# Side-chain swaps in an antibody Fv against an archaeal ACT domain-containing protein

The target, an ACT domain-containing protein from Euryarchaeota (possibly a single domain of it): MKKYSIVRLKENKIEFPEDVFEALELEKCEYILIETDPDEKEAVISPLAAKGSDLVEINLILKNIPGASAKVDLFLGENLINILYEEGEMIDDDKSTNVRLVDISKSKLTVEDIKKHLKDLDVIEEFEVLKI

The starting Fv, numbered sequentially along each chain: VH: DVQLQESGPSLVKPSQTLSLTCSVTGDSIGRLHNSWIRKFPGNRLEYMGYVRFSGSTDYNPSLKSRISITRDTSKNQYYLDLNSVTTEDTATYYCANLFKGYWGQGTLVTVSA VL: DIVLTQSPATLSVTPGNSVSLSCRASQSVDDDLHWYQQKSHESPRLLIKAASERHSGIPSRFSGSGSGTDFTLSINSVETEDFGMYFCQQRYSYPQTFGGGTKLEIK

Predicted structure:
């Protein structure tokens, strides 16, 4: 069931109404995601990660071949690396840009381990791993 | 050969928006991290942020939501808008791909009344 | 933010001698430490990536070492073209940061 709240905008800040805070379960949250569409002048706010999360952003240039994303996601899943947000878009016939925002808190892998494994995936042309 | 070139005004008044263009030739802006970096008087470098080919961005929190980085893939260009500038924003602005080691020549922007 | 401290701030050297430049991080950045050179009126040039990997086209007299928090850029037999500013940068943690620089100048 959709609900709405009216909040007075003061400066560049809003305070979440209690019912929004509870509906999104934000008391368990350390991070939220804000996805903005400036053409429609809309934003979606969602919980991103619970307290205790260890966030890492993985930026990828993948070969534009079948199964490239799946190989990356299989590696992440096999190592208990939870994908919180992802996007992908074709650059041209040969390459795509991809992002995986992940939580590594339950994984045995360090950032260094992740980089070593990504170097071995032939579907990846370029990558960068950044702790948040 | 890959070339990055900054363009835009060299003088901006306080409270206005600083707007710059990075034109990329010899490669697609689909590379990782279409970045803006600035160098202040006194040789301090600051990483400002980047935009991906998809249009999504990561910004340095120090810029307090004053920054917007956008791109136009059909023109192979990306852009910097810095709002509400002060004299503290006087710097040489570079577009760069730090992962590949490509830098533009830099453009000095002076913020002065 | 991870603070990178470069030392010395200025290093005077006679061409032909060797030098070492230090970059110290406020916390571990693994090997995600990169070195740039900037000569007067030029844009920065990538020298060393990932602490020790010399970038394409960089002369062998440049080398990098270190991991974690302590990093060194070494220049063997400094040439006159090497004078200028040297910066380190970490790309381990958001936001990426630069060191304050070391100026290499003729003695």
């Amino acid at each position: 069931m959709k609900k709405y709240s009216i909040v007075r905008l003061k400066e560049n800040k809003i305070e979440f109404p209690e019912d929004v805070f509870e509906a999104l379960e934000l008391e368990k949250c350390e991070y939220i995601l804000i996805e903005t569409d400036p053409d429609e002048k809309e934003a979606v706010i969602s919980p991103l990660a619970a307290k205790g999360s260890d966030l890492v952003e993985i930026n990828l240039i993948l070969k534009n071949i079948p199964g490239a994303s799946a190989k990356v996601d299989l590696f992440l899943g096999e190592n208990l690396i939870n994908i919180l947000y992802e996007e992908g878009e074709m650059i041209d016939d040969d390459k795509s840009t991809n992002v995986r925002l992940v939580d590594i808190s339950k994984s045995k892998l360090t950032v260094e381990d992740i980089k070593k494994h990504l170097k071995d995936l032939d579907v990846i042309e370029e990558f960068e791993v950044l702790k948040i | 050969d890959v070339q990055l070139q900054e363009s835009g005004p060299s003088l901006v008044k306080p409270s206005q928006t600083l707007s710059l263009t990075c034109s990329v030739t010899g490669d697609s802006i689909g590379r990782l991290h279409n970045s803006w970096i600035r160098k202040f008087p006194g040789n301090r470098l600051e990483y400002m942020g980047y935009v991906r080919f998809s249009g999504s961005t990561d910004y340095n929190p120090s810029l307090k939501s004053r920054i917007s980085i956008t791109r136009d893939t059909s023109k192979n260009q990306y852009y910097l808008d810095l709002n509400s500038v002060t004299t503290e924003d006087t710097a040489t602005y570079y577009c760069a791909n730090l992962f590949k080691g490509y830098w533009g020549q830099g453009t000095l922007v002076t913020v002065s009344a | 933010d991870i603070v990178l401290t470069q030392s010395p701030a200025t290093l005077s050297v006679t061409p032909g001698n060797s030098v070492s430049l230090s970059c110290r991080a406020s916390q571990s950045v693994d090997d995600d430490l990169h070195w740039y050179q900037q000569k007067s009126h030029e844009s920065p040039r990538l020298l060393i990536k990932a602490a020790s990997e010399r970038h394409s086209g960089i002369p062998s007299r440049f080398s990098g070492s270190g991991s974690g928090t302590d990093f060194t850029l070494s220049i063997n037999s400094v040439e006159t073209e090497d004078f200028g500013m040297y910066f380190c940068q970490q790309r381990y943690s958001y936001p990426q940061t630069f060191g304050g620089g070391t100026k290499l100048e003729i003695k």

All structures and binding outcomes were computed, and none was measured.

## Heavy p.Gly30Ser and p.Ser56Gly

Heavy Gly30 grazed target Ile61 and Ile91, while heavy Ser56 hydrogen-bonded to target Glu87. In this variant, predicted recognition was far poorer than in the starting design. No reliable pose emerged. Losing the Ser56 hydroxyl may have mattered, but the swaps could not be separated.

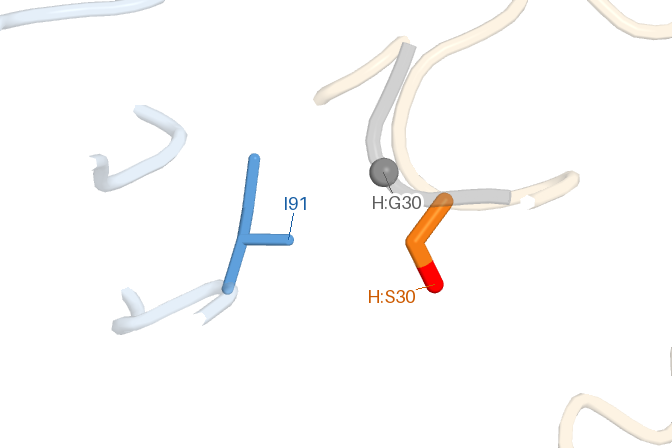
Heavy p.Gly30Ser beside target Ile91, with old side chains gray, new ones orange and target residues blue. Here and below, any dashes link polar atoms that lie close in one sampled model; a bond that most other predictions lack is treated as absent in the text.

## Heavy p.Ser56Pro

This round changed only Ser56, the CDR-H2 partner of target Glu87. The swap was a large predicted loss for binding, and the complex could not be modelled with confidence. Proline, like glycine, lacks a hydroxyl and alters backbone preferences, and either could explain the result.

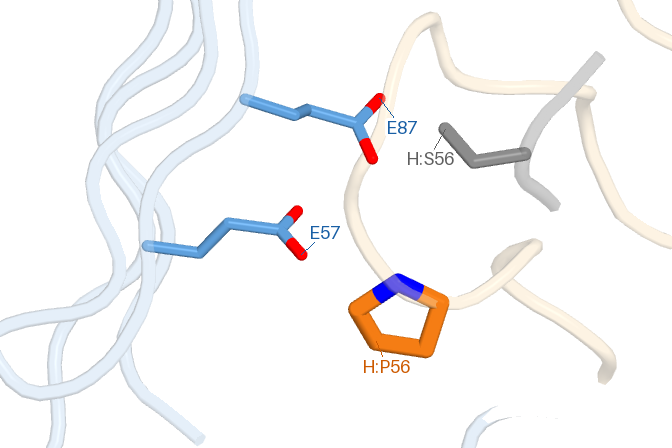
Heavy p.Ser56Pro, laid onto the earlier pose, near target Glu57 and Glu87.

## Light p.Ser93Asn

Light Ser93, in CDR-L3, brushed target Leu130 and Lys131. With asparagine there, the binder was expected to bind far less avidly. Its placement became uncertain, which such faint contacts did not explain. Perhaps the larger amide disturbed its neighbors, light Tyr92 and Tyr94, both backbone-bonded to Lys131.

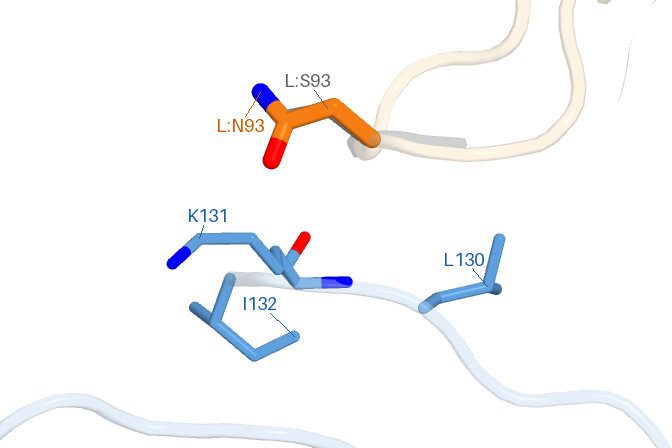
Light p.Ser93Asn beside target Leu130, Lys131 and Ile132.

## Heavy p.Arg52Lys and p.Ser54Arg

Heavy Arg52 formed a salt bridge with target Glu57, hydrogen-bonded to Asn59 and lay against Val99. Heavy Ser54 bonded to target Glu87 and touched Glu89. The binder ended up binding far worse in the prediction, without a dependable pose. Lysine may have lacked the guanidinium's reach, or arginine may have crowded position 54.

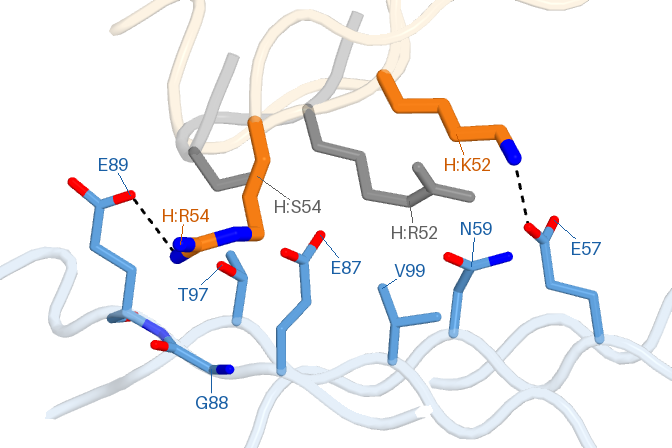
Heavy p.Arg52Lys and p.Ser54Arg among target Glu57, Asn59, Glu87 and Glu89.

## Light p.Asp30Glu

Light Asp30, in CDR-L1, sat near the like charge of Glu112 on a target helix. In the glutamate variant, modelled recognition improved over the starting design.

The like charges remained close, but Glu30 packed against Glu112 and hydrogen-bonded to its backbone, probably thanks to the extra methylene. Light Asp31 also came up against Glu112 and gained a salt bridge to target Lys115, while heavy Ser54 left Glu89. This became the best design so far.

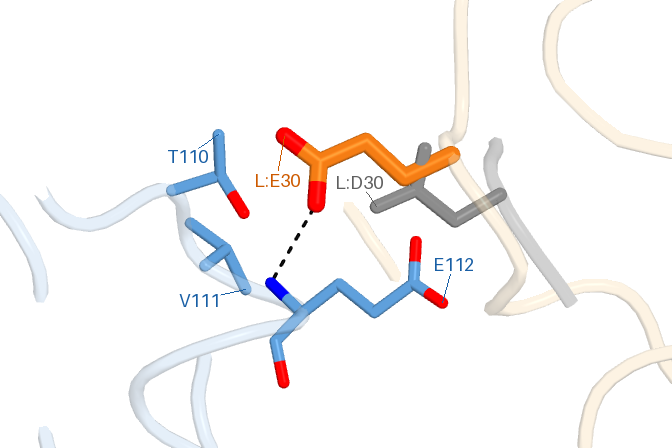
Light p.Asp30Glu beside target Thr110, Val111 and Glu112.

## Heavy p.Leu32Val and light p.Tyr92Pro

Heavy Leu32 rested on target Asn59, Ile61, Glu126 and Phe127. Light Tyr92 lay against target Val111 and Lys131, bonding backbone to backbone with the latter. The pair was a large computed loss for binding and left no convincing pose. Valine's shorter reach or proline's backbone constraint could have been responsible.

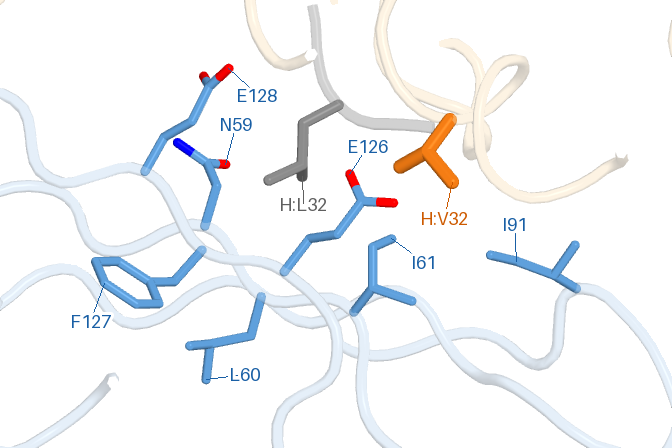
Heavy p.Leu32Val, laid onto the earlier pose, near target Asn59, Ile61, Glu126 and Phe127.

## Heavy p.Phe99Val and light p.Tyr92Asp

Heavy Phe99, in CDR-H3, leaned on target Glu126, and light Tyr92 spanned Val111 and Lys131. With these swaps, the binder was predicted to bind less avidly than the best design so far.

Val99 made no lasting contact. Asp92 kept the backbone bond and, like light Glu30, formed a salt bridge with Lys131, but it lost Val111. Salt bridges from light Asp31 to target Lys115 and light Glu53 to target Lys119 also disappeared. The new charge pairs apparently could not offset these losses.

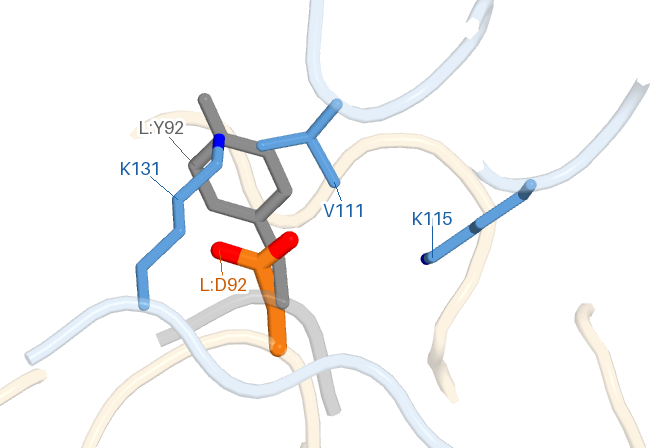
Light p.Tyr92Asp with target Val111, Lys115 and Lys131.

## Light p.Glu53Thr and p.Tyr92Glu

Light Glu53, in CDR-L2, paired with target Lys119, while Tyr92 covered Val111 and Lys131. The binder ended up far worse in modelled binding, with no settled position on the target. Removing a salt bridge and an aromatic ring together probably cost too much.

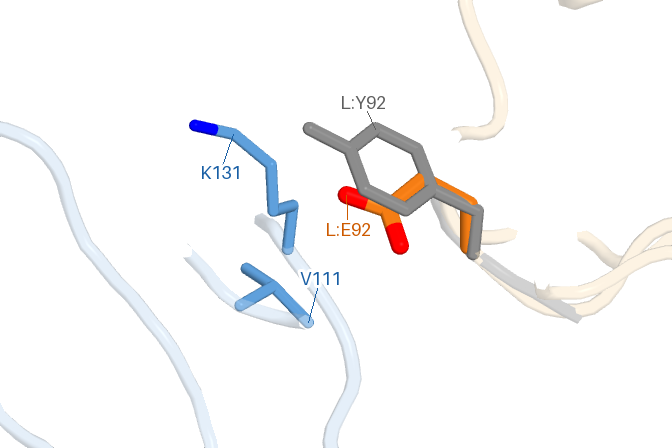
Light p.Tyr92Glu, laid onto the earlier pose, near target Val111 and Lys131.

## Heavy p.Phe99Asn and light p.Tyr92Trp

This round changed the rings lying against target Glu126 (heavy Phe99) and against Val111 and Lys131 (light Tyr92). Predicted recognition was far poorer than in the best design so far, and no trustworthy pose appeared. Asparagine may have offered too little surface, or tryptophan too much bulk.

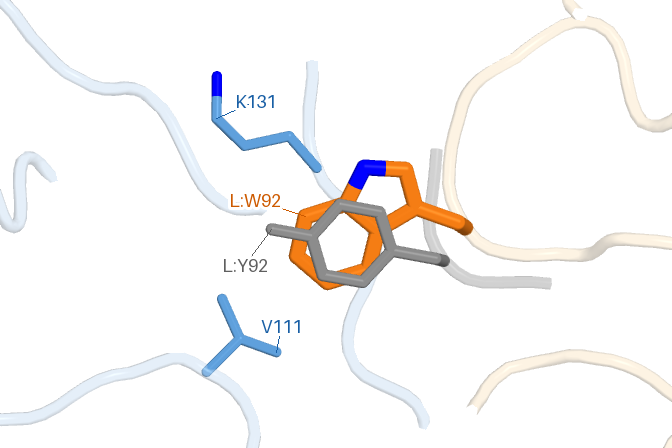
Light p.Tyr92Trp beside target Val111 and Lys131.

## Heavy p.Ser28Trp and p.Ser54Lys

Heavy Ser28 skimmed target Ile91, and Ser54 hydrogen-bonded to Glu87. Together the swaps were a predicted loss for binding.

Trp28 settled on Ile91, while Lys54 touched Glu87 without a hydrogen bond or salt bridge. Heavy His33 reached target Asn59 and light Glu30 bonded to the Val111 backbone, but heavy Phe99 left Glu126. The added packing seemingly did not cover the losses.

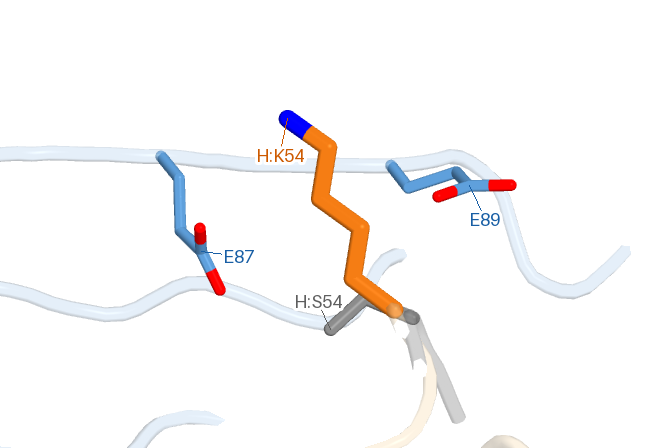
Heavy p.Ser54Lys near target Glu87 and Glu89.

## Heavy p.Gly30Thr and light p.Asp31His

Heavy Gly30 lay at the fringe of target Ile61 and Ile91. Light Asp31 paired with target Lys115 but pressed against the like-charged Glu112. With these swaps, the binder was expected to bind more avidly.

His31 gave up the salt bridge and hydrogen-bonded to Glu112, plausibly relieving repulsion. Thr30 still only grazed the isoleucines. Heavy Leu32 lost its packing on Asn59, Ile61 and Glu126, as heavy Arg52 and Phe53 closed onto Asn59 and Arg52 also onto Glu57. Neither swap was tested alone, and both were carried forward.

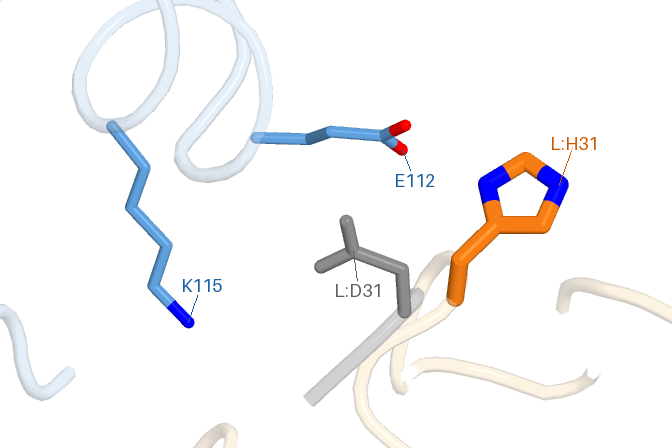
Light p.Asp31His beside target Glu112 and Lys115.

## Heavy p.His33Leu and p.Lys100Arg

Heavy His33 lay against target Glu128 and hydrogen-bonded to it, while heavy Lys100 formed a salt bridge with Glu126. The binder ended up binding worse in the model.

Arg100 preserved the bridge, but heavy Phe53 slipped off Glu126. Leu33 still touched Glu128, and may have suffered from losing the hydrogen bond without gaining another contact.

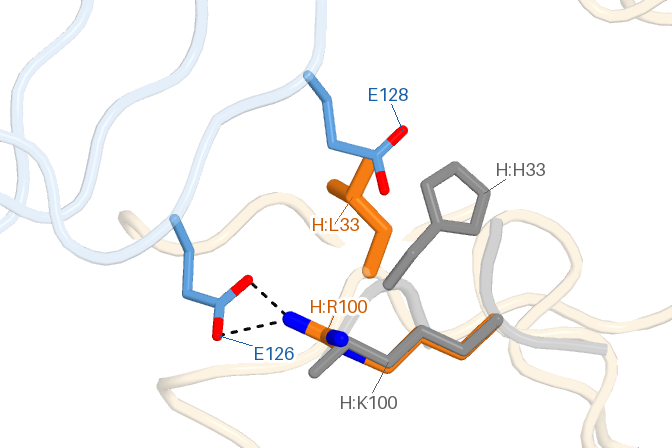
Heavy p.His33Leu and p.Lys100Arg against target Glu126 and Glu128.

## Heavy p.Phe99Trp and light p.Asp32Tyr

Heavy Phe99 now rested on target Glu128, and light Asp32 was paired with target Lys115. Computed recognition was far poorer than in the best design so far, and the pose was unresolved. Tyrosine could not supply the salt bridge, and either larger ring may have crowded the interface.

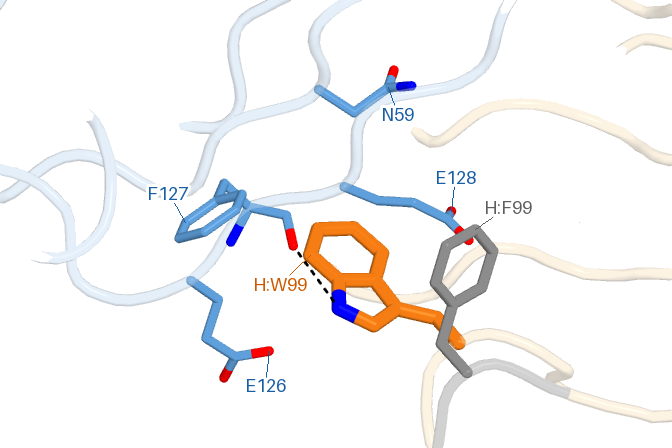
Heavy p.Phe99Trp near target Asn59, Glu126, Phe127 and Glu128.

## Heavy p.His33Phe and p.Tyr50Ser

Heavy His33 hydrogen-bonded to target Glu128, and heavy Tyr50 to target Glu57. The pair was a predicted gain for binding.

Both bonds vanished and Ser50 made no persistent contact, but Phe33 spread across Asn59, Glu128 and Leu130 on the target's strands. Heavy Thr30 packed against Ile91 and light Tyr94 against Glu57, although Arg52 eased off Asn59. Broader packing likely outweighed the lost bonds, perhaps with serine making room. Both swaps were kept.

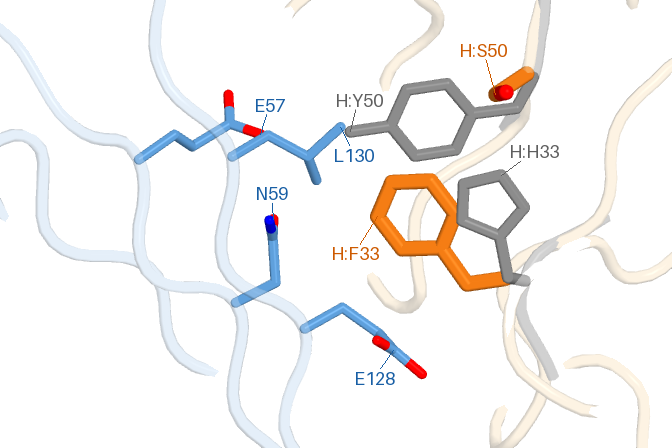
Heavy p.His33Phe and p.Tyr50Ser with target Glu57, Asn59, Glu128 and Leu130.

## Heavy p.Phe33Leu and p.Ser54Thr

Heavy Phe33 covered target Asn59, Glu128 and Leu130, while Ser54 now just brushed Thr97. With these swaps, the binder was predicted to bind less avidly.

Thr54 met target Val99 and heavy Phe53 reached Thr97, but Thr30 lost Ile91 and Leu33 retained only Glu128. Leucine seemed unable to match the ring's coverage, though threonine may have shared the cost.

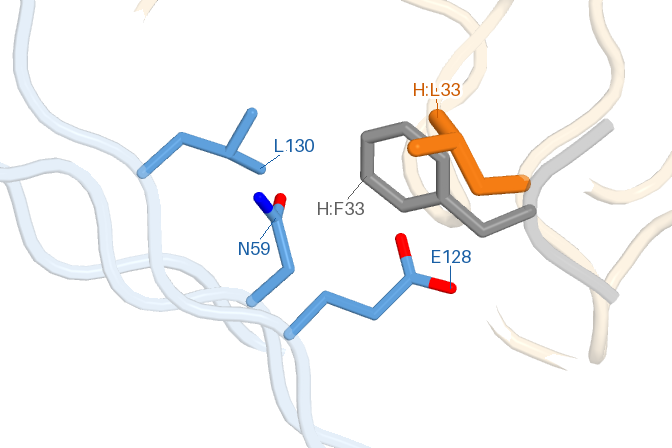
Heavy p.Phe33Leu near target Asn59, Glu128 and Leu130.

## Heavy p.Ser54Thr

Here only Ser54, in glancing contact with target Thr97, was changed. The binder ended up with worse predicted binding than the best design so far. Thr54 hydrogen-bonded to target Glu87 and lay against Glu89, so the contacts did not explain the decline. It did mean that leucine could not be singled out in the previous round.

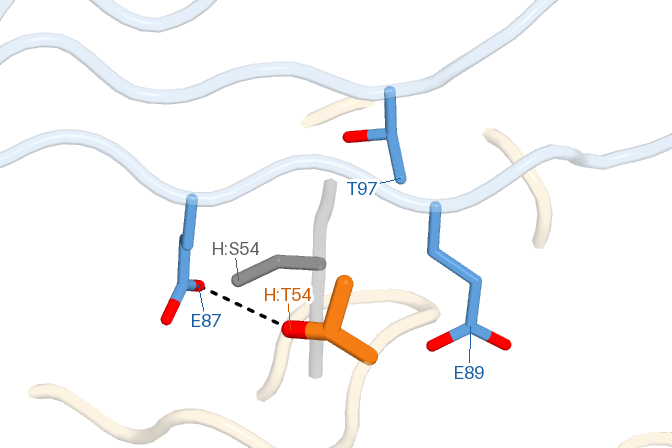
Heavy p.Ser54Thr among target Glu87, Glu89 and Thr97.

## The resulting design

The best design overall carried heavy p.Gly30Thr, p.His33Phe and p.Tyr50Ser with light p.Asp30Glu and p.Asp31His. It was predicted to bind far better than the start, through a confidently modelled interface.

Its sequence: VH: DVQLQESGPSLVKPSQTLSLTCSVTGDSITRLFNSWIRKFPGNRLEYMGSVRFSGSTDYNPSLKSRISITRDTSKNQYYLDLNSVTTEDTATYYCANLFKGYWGQGTLVTVSA VL: DIVLTQSPATLSVTPGNSVSLSCRASQSVEHDLHWYQQKSHESPRLLIKAASERHSGIPSRFSGSGSGTDFTLSINSVETEDFGMYFCQQRYSYPQTFGGGTKLEIK

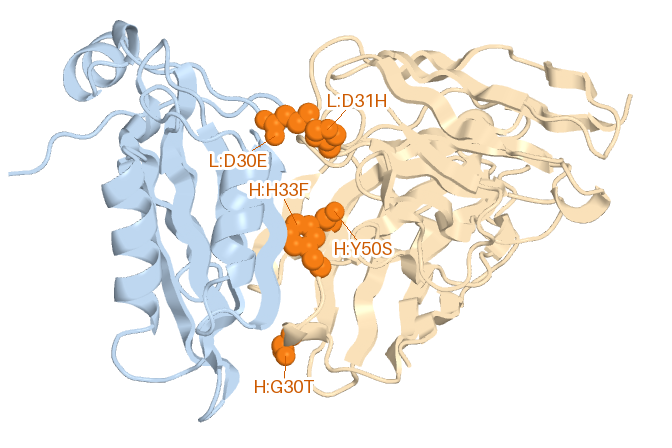
The whole final complex, with the target pale blue, the binder pale orange and side chains differing from the start as orange spheres.

## What this target wants from a binder

The predictions favored aromatic rings across the target's strands: heavy Phe33, Phe53 and Phe99 over the surface around Asn59 and Glu126 to Leu130, and light Tyr92 and Tyr94 along Lys131, with their backbone bonds intact. Basic residues suited the strand glutamates, with heavy Arg52 at Glu57, Lys100 at Glu126, and Arg31 at Glu125 and Glu126.

At the target's helix, they favored light Glu30 reaching the backbone of Val111 and Glu112, a hydrogen-bonding partner for Glu112 such as light His31, and an acid, light Asp32, facing Lys115.

The predictions argued against replacing heavy Ser56 with proline, light Ser93 with asparagine, or heavy Ser54 with anything larger that was tried. Every variant that replaced heavy Phe99 or light Tyr92, or put leucine at heavy 33, also fared worse, although each carried a second swap.